Engineer: The target is a glutathione S-transferase N-terminal domain-containing protein from Motiliproteus.

Target sequence: MKSVRRALGLGVSVLETLVPRNRKRTLKGLSLYHYPACPYCLRVRFAMHRLGVAVECRDIDRRRRWREQLEGEGGKVQVPCLRIAGGDGDVWLYESAAIVDYLQARAREEGR

Starting minibinder: QNYKEYSEEEMKKILAILKKEGAEYIIYEEALLFSYKGKYYIAIDNEKKGTHNLWEISKKDYEDLKKEMKILIAEQ

Structure prediction before any mutation:
């Protein structure tokens, strides 16, 4: 996360030592299928940063099994996709705007 | 999935051009969002390769990303 800021000679807008990393809450039962340098995936990650939440991330370009799960269980190879664990089966949510709305609601429900 | 890989030095040159010509740009975390000669772009750090992926994006995506990045910058 540092090369754009460092390469461009810009000061850190918030000093990294002052950013409270322990304010992030890991939302259980969620997995984000993504790859890091994708603009639509970045939209979801920026929303998570704003909300102070984190989820398990599964890089489909790093592990073939994540790509295979997304295709076989989710139904199509498209990112971002949020996998939501459920007792009656998992939900695979494919739209970045819908994913952001879901995470926002979940962050509010988790009571902080 | 149309992006080009740029080195750190090439990204410095791009930013210098944007500054010289007074183009609109926004930087937050791993992303440089900008408009140039009627087109819209985002450069995203590819940490695995040490390069930056430059995407041409739609005006709508540019405006959506700009709004989110401005909120995040303002909250710092």
């Amino acid at each position: 996360m540092k090369s754009v800021r460092r390469a461009l000679g810009l000061g850190v807008s918030v000093l990294e030592t002052l950013v409270p990393r322990n304010r992030k809450r890991t939302l259980k039962g969620l997995s984000l299928y993504h790859y890091p340098a994708c603009p639509y995936c970045l939209r979801v990650r920026f929303a998570m940063h704003r909300l102070g939440v984190a989820v398990e991330c599964r890089d489909i370009d790093r592990r073939r099994r994540w790509r295979e799960q997304l295709e076989g269980e989710g139904g199509k190879v498209q990112v971002p996709c949020l996998r939501i664990a459920g007792g009656d089966g998992d939900v695979w949510l494919y739209e970045s705007a819908a994913i952001v709305d879901y995470l926002q609601a979940r962050a509010r429900e988790e009571g902080r | 999935q149309n992006y080009k890989e740029y080195s750190e030095e090439e990204m410095k040159k791009i930013l210098a051009i944007l500054k010289k010509e007074g183009a609109e740009y926004i930087i937050y975390e791993e992303a440089l969002l900008f408009s140039y000669k009627g087109k819209y772009y985002i450069a995203i750090d590819n940490e695995k390769k040490g390069t930056h992926n430059l995407w041409e994006i739609s005006k709508k995506d540019y405006e959506d990303l700009k709004k989110e990045m401005k909120i995040l910058i303002a909250e710092q």

None of these binders has been made or tested, so all structures and outcomes are predictions.

What does Ala31Val/Ile44Tyr do to the strength of the complex?

Analyst: It is predicted to weaken it. The binder's Ala31 sits against target Phe46, and its Ile44 against target Ala37, Pro39 and Leu42. Larger side chains may crowd this patch, but the mutant cannot be placed reliably. The starting design remains the incumbent.

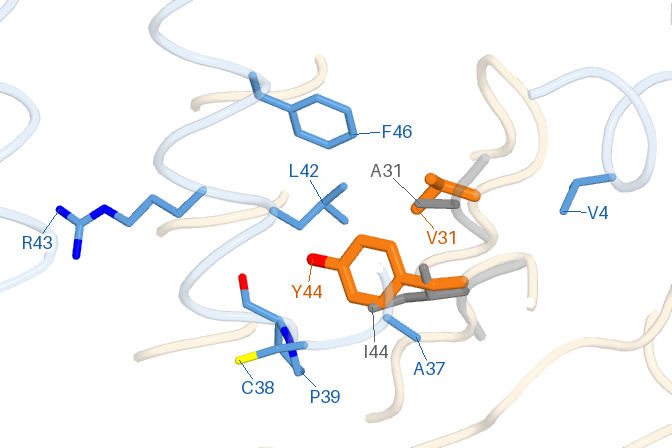
Ala31Val/Ile44Tyr overlaid on the incumbent's pose near Pro39, Leu42 and Phe46, with old side chains gray, new ones orange and target residues blue. Here and below, any dashes link polar atoms that lie close in one sampled model; the text goes by what most predictions agree on, which may be fewer bonds.

Engineer: Is Trp55Ile/Leu65Gln a stronger binder than the incumbent?

Analyst: No, it is predicted to be far weaker, with an uncertain pose. The binder's Trp55 touches target Tyr35 and Pro39 and hydrogen-bonds to the Ala37 backbone, which an isoleucine side chain cannot do. Binder Leu65 only grazes target Pro39 and Arg43, but its replacement could matter too.

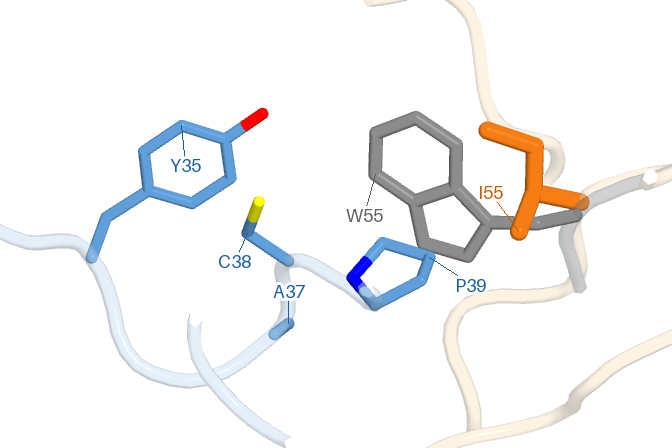
Trp55Ile overlaid on the incumbent's pose near target Tyr35, Ala37 and Pro39.

Engineer: In which direction does Glu30Lys/Ile42Leu push binding?

Analyst: Downward, by prediction. The binder's Glu30 forms a salt bridge with target Arg45, which lysine would be expected to repel. Binder Ile42 rests on target Pro39, and leucine changes its shape. With no trustworthy pose, these remain possibilities.

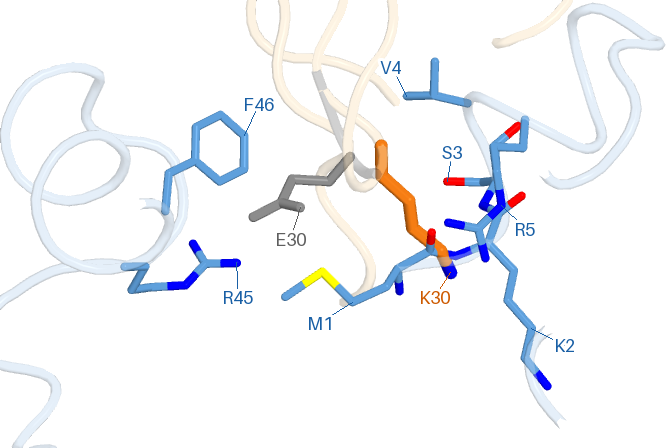
Glu30Lys overlaid on the incumbent's pose near target Arg5, Arg45 and Phe46.

Engineer: Imagine the incumbent with His52Phe/Leu65Ala. How would its affinity compare?

Analyst: Its predicted affinity is much lower. The binder's His52, on a strand, touches target Val4, while its helical Leu65 makes only glancing contact. The mutant has no dependable pose, and the old contacts don't explain so large a drop.

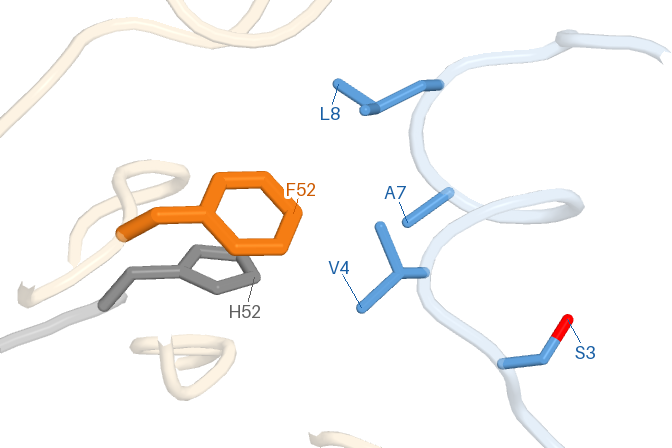
His52Phe near target Val4, Ala7 and Leu8.

Engineer: What does Glu29Gly/Leu72Lys do to the complex?

Analyst: It greatly weakens the modelled complex and leaves the pose unresolved. Glycine cannot keep the salt bridge from binder Glu29 to target Arg5. Binder Leu72 lies against Phe46, His49 and Arg50 on a target helix, where lysine would bring positive charge beside an arginine.

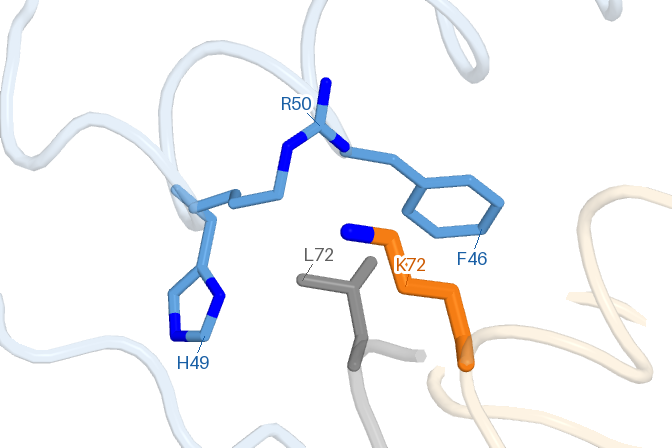
Leu72Lys near target Phe46, His49 and Arg50.

Engineer: Does Glu29Lys/Glu30Lys bind more strongly than the incumbent?

Analyst: No, weaker binding is predicted. These binder loop residues lose their salt bridges to target Arg5 and Arg45. Lys29 merely brushes target His49, Lys30 finds no lasting partner, and the binder shifts. The arginines probably disfavor a positive loop.

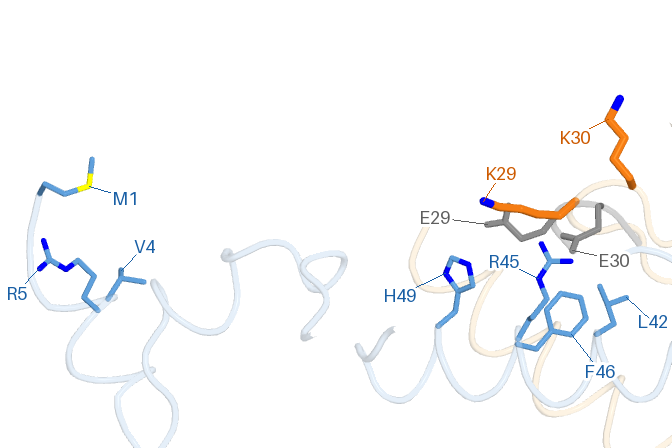
Glu29Lys/Glu30Lys near target Arg5, Arg45 and His49.

Engineer: Which way does Leu32Ala/Leu72Tyr push binding?

Analyst: Downward in the predictions, with no clear pose. Tyrosine may fit poorly where binder Leu72 meets target Phe46, His49 and Arg50. Binder Leu32 hardly reaches target Val4 and Leu8, though shortening it might disturb the binder's own packing.

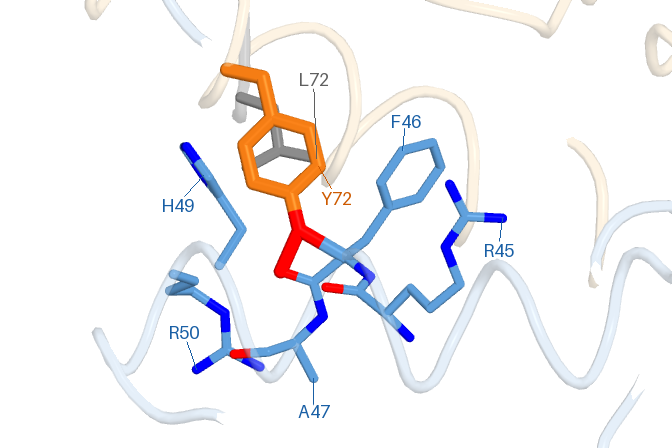
Leu72Tyr near target Phe46, His49 and Arg50.

Engineer: How would affinity compare with Gly22Lys/His52Phe?

Analyst: It is predicted to be higher, making this the incumbent. Where His52 touched only target Val4, Phe52 also covers Arg5 and Leu8, plausibly because a nonpolar ring suits that greasy stretch. Binder Met11 and Ile27 gain contacts there too. Binder position 22 has no steady contact either way, though its contribution isn't separated. The result casts suspicion on Leu65Ala in the earlier His52Phe mutant.

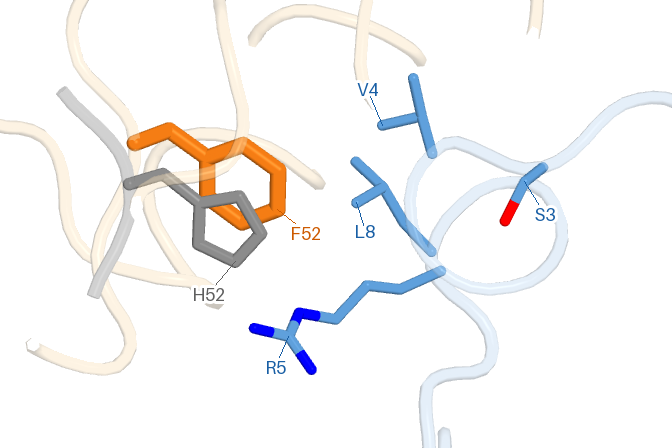
His52Phe near target Val4, Arg5 and Leu8.

Engineer: What does Lys12Leu/Met69Ser do to the strength of the complex?

Analyst: It is predicted to weaken it sharply. The binder's Lys12 leans on target Leu8, but Leu12 loses that contact. Binder Met69 packs against target Phe46, which the short, polar serine scarcely reaches. Either loss could be responsible.

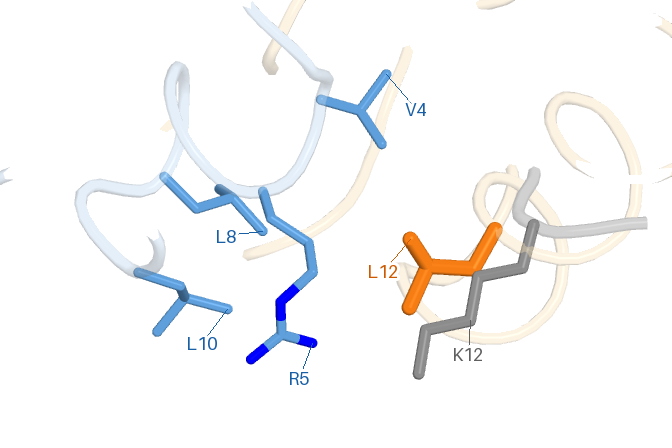
Lys12Leu near target Leu8 and Leu10.

Engineer: Is Tyr28Glu/Glu30Ala a stronger binder than the incumbent?

Analyst: No, it is computed to be weaker. The binder loses Tyr28's ring against target Phe46, along with Glu30's packing on target Leu42 and salt bridge to Arg45. Neither replacement holds a contact, so an acid one step along the chain or two seems no substitute for Glu30.

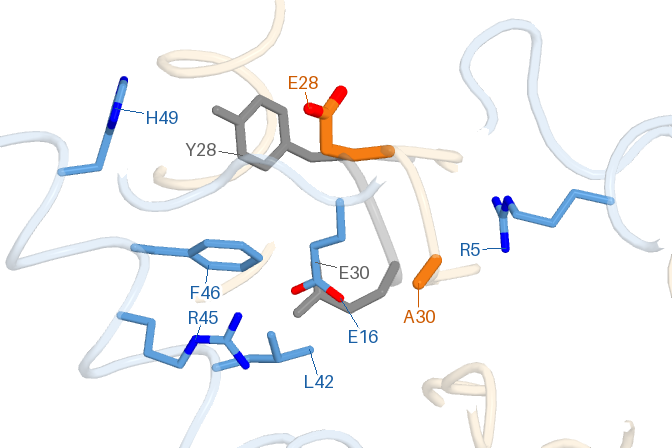
Tyr28Glu/Glu30Ala near target Leu42, Arg45 and Phe46.

Engineer: In which direction does Lys12Leu/Leu65Pro move binding?

Analyst: Steeply downward, by prediction, and the placement is unreliable. In the incumbent, binder Lys12 touches target Leu8 and binder Leu65 rests on target Arg43. Proline may distort the binder's second helix, but Lys12Leu has now appeared in both recent large drops.

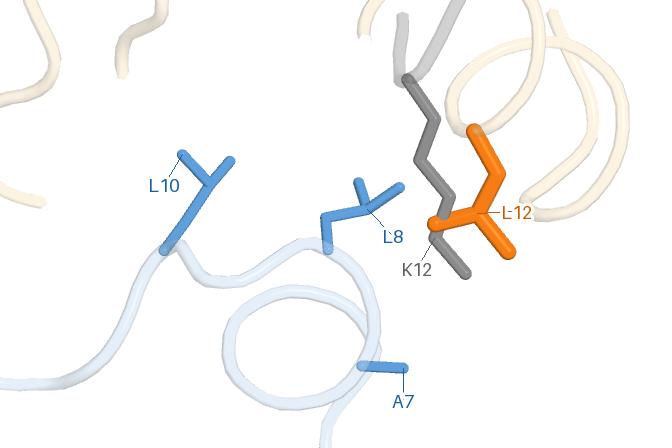
Lys12Leu near target Ala7, Leu8 and Leu10.

Engineer: Suppose the incumbent carries Lys12Glu/Asp45Tyr. How would affinity compare?

Analyst: Predicted affinity is roughly unchanged, so the incumbent stays. Binder Glu12 still touches target Leu8, suggesting that this contact needs no positive charge. Binder Asp45 gives up its salt bridge to target Arg5, while Tyr45 meets target Lys2 and Ala7. Gains and losses may cancel.

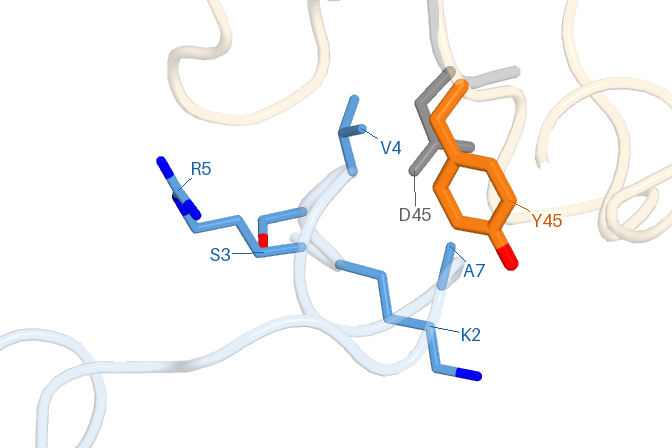
Asp45Tyr near target Lys2, Arg5 and Ala7.

Engineer: What does Ile27Arg/Leu72Pro do to the complex?

Analyst: It weakens it greatly in the predictions, leaving no credible pose. Arginine puts a charge where binder Ile27 meets target Ser3 and Val4. Proline removes binder Leu72's side chain from beside target Phe46 and may break its helix.

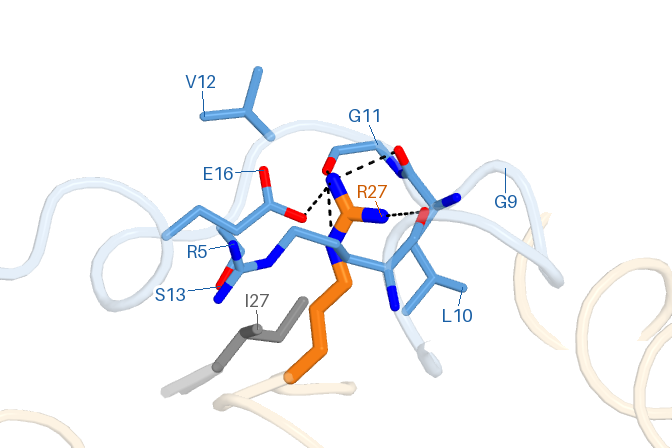
Ile27Arg near target Arg5, Leu10 and Glu16.

Engineer: Is Met11Asn/Asp64Glu stronger than the incumbent?

Analyst: No, it is predicted to be weaker. Binder position 64 keeps its salt bridge to target Arg43, but Asn11 loses methionine's contact with target Leu8. The binder shifts, and its Ile27 and Glu29 let go of target Val4. The lost nonpolar contact is a plausible cause.

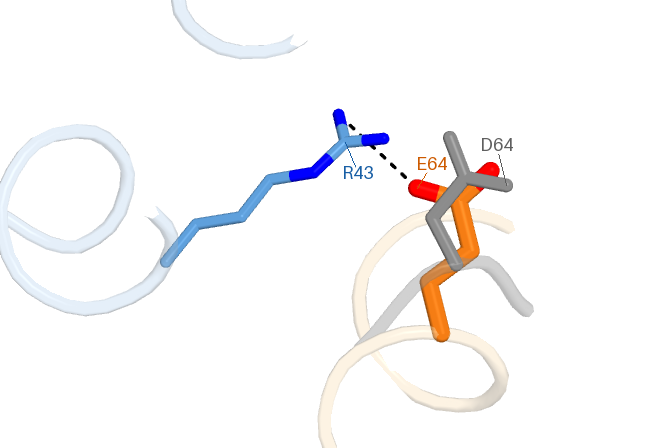
Asp64Glu near target Arg43.

Engineer: Which way does Lys12Glu/Glu29Tyr push binding?

Analyst: Predicted binding goes down. In the incumbent, binder Glu29 makes a backbone-to-backbone hydrogen bond with target Val4. The mutant shifts, with Tyr29 against target Ser13 and Glu12 against target Ser3. Lys12Glu was tolerated in another pairing, so tyrosine is the likelier cause.

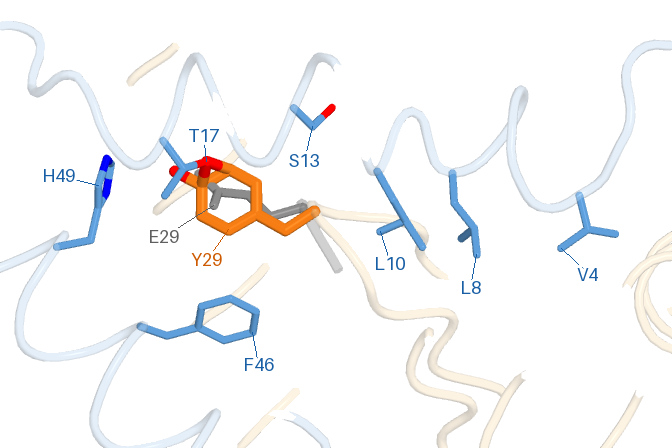
Glu29Tyr near target Val4, Leu10 and Ser13.

Engineer: Imagine adding Ala31Phe/Asp64Glu. How would affinity compare?

Analyst: It is predicted to be comparable, and the incumbent stays. Binder Phe31 reaches target Leu42 and Arg45 as well as Phe46, and Glu64 keeps the bridge to target Arg43. However, the pose moves, and binder Ile42 and Ile44 lose target Pro39 and Ala37, respectively. Position 31 evidently can take bulk, apparently by trading contacts.

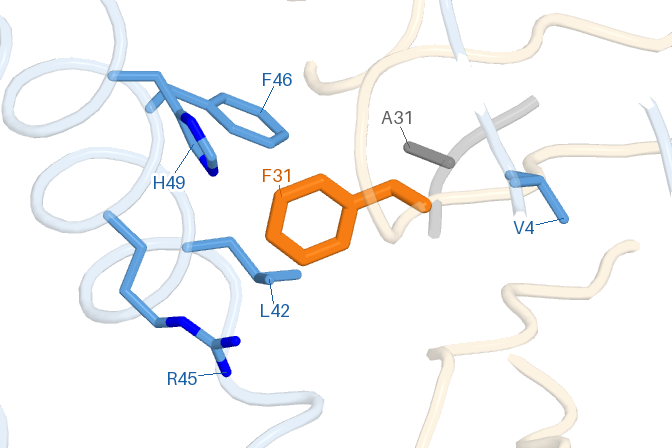
Ala31Phe near target Leu42, Arg45 and Phe46.

Engineer: What does Lys48Tyr/Leu65Asp do to the strength of the complex?

Analyst: It strengthens the predicted complex and becomes the incumbent. The binder's loop residue Lys48 only skims target Arg62, a like charge, whereas Tyr48 lies against it and hydrogen-bonds to it. Binder Asp65 turns leucine's packing on target Arg43 into a salt bridge. Both suit arginine, and their shares can't be separated.

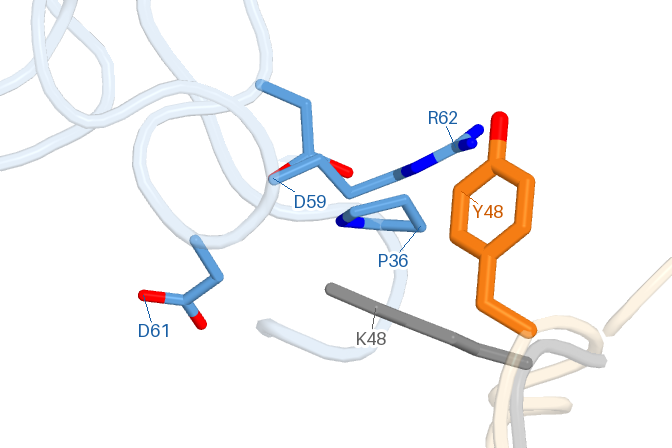
Lys48Tyr near target Pro36, Asp59 and Arg62.

Engineer: Is Trp55Tyr/Glu75Lys a stronger binder than the incumbent?

Analyst: Yes, it is predicted to be stronger, and it takes over. Binder Tyr55 loses tryptophan's contact with target Cys38 but keeps the Pro39 packing and the hydrogen bond to the Ala37 backbone. Binder Lys75 hydrogen-bonds to the target's Arg50 backbone, where glutamate had no steady partner. Binder Ala31 also settles against target Leu42 and Phe46. Either mutation could supply the gain.

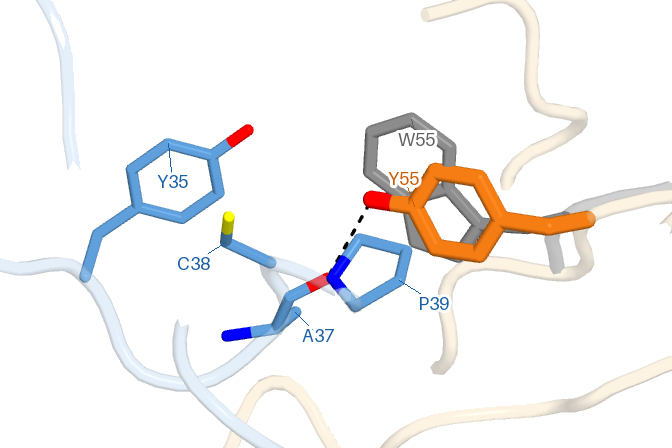
Trp55Tyr near target Ala37, Cys38 and Pro39.

Engineer: In which direction does Asn53Ser/Asp65Gly push binding?

Analyst: Far downward in the predictions, with the pose in doubt. Serine may not reach target Ala37 as binder Asn53 does. Glycine removes binder Asp65's bridge to target Arg43 and may loosen the helix.

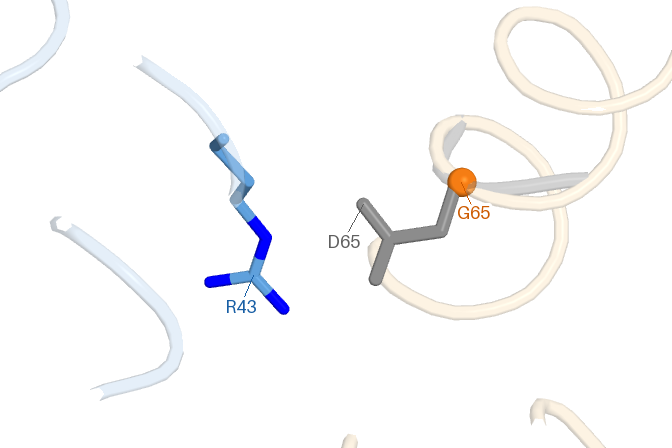
Asp65Gly overlaid on the incumbent's pose near target Arg43.

Engineer: Which design comes out best overall?

Analyst: The one carrying Gly22Lys/Lys48Tyr/His52Phe/Trp55Tyr/Leu65Asp/Glu75Lys. It is predicted to bind far better than the starting design, with a confidently modelled interface.

Final sequence: QNYKEYSEEEMKKILAILKKEKAEYIIYEEALLFSYKGKYYIAIDNEYKGTFNLYEISKKDYEDDKKEMKILIAKQ

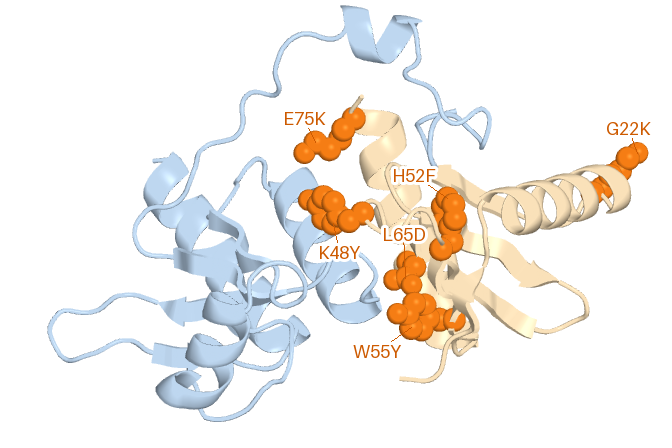
The final complex, with the target pale blue, the binder pale orange and the mutated side chains as orange spheres.

Engineer: What does this target want from a binder?

Analyst: The predictions favor nonpolar cover on its exposed hydrophobic residues. The binder's Tyr28, Ala31, Met69 and Leu72 surround target Phe46, and its Ile44 covers target Ala37, Pro39 and Leu42. Near the target's N-terminus, binder Phe52 spans Val4, Arg5 and Leu8, supported by binder Ile27, Lys12 and Leu15. At binder position 55, they favor an aromatic side chain that can hydrogen-bond to the target's Ala37 backbone.

They also favor partners for the target's arginines. Binder Glu30, Asp45, Asp65 and Glu68 pair with Arg45, Arg5, Arg43 and Arg50, respectively, and binder Tyr48 meets Arg62. Binder Lys75 shows that a positive residue can fit where it reaches the target's backbone.

The predictions argue against lysines at binder positions 29 and 30, prolines in the second helix, and giving up the packing around target Phe46 or Leu8. Every mutant replacing Leu72 fares worse, as does every one with glutamine, alanine, proline or glycine at binder position 65. Because all the mutations come in pairs, these preferences for individual positions remain inferences.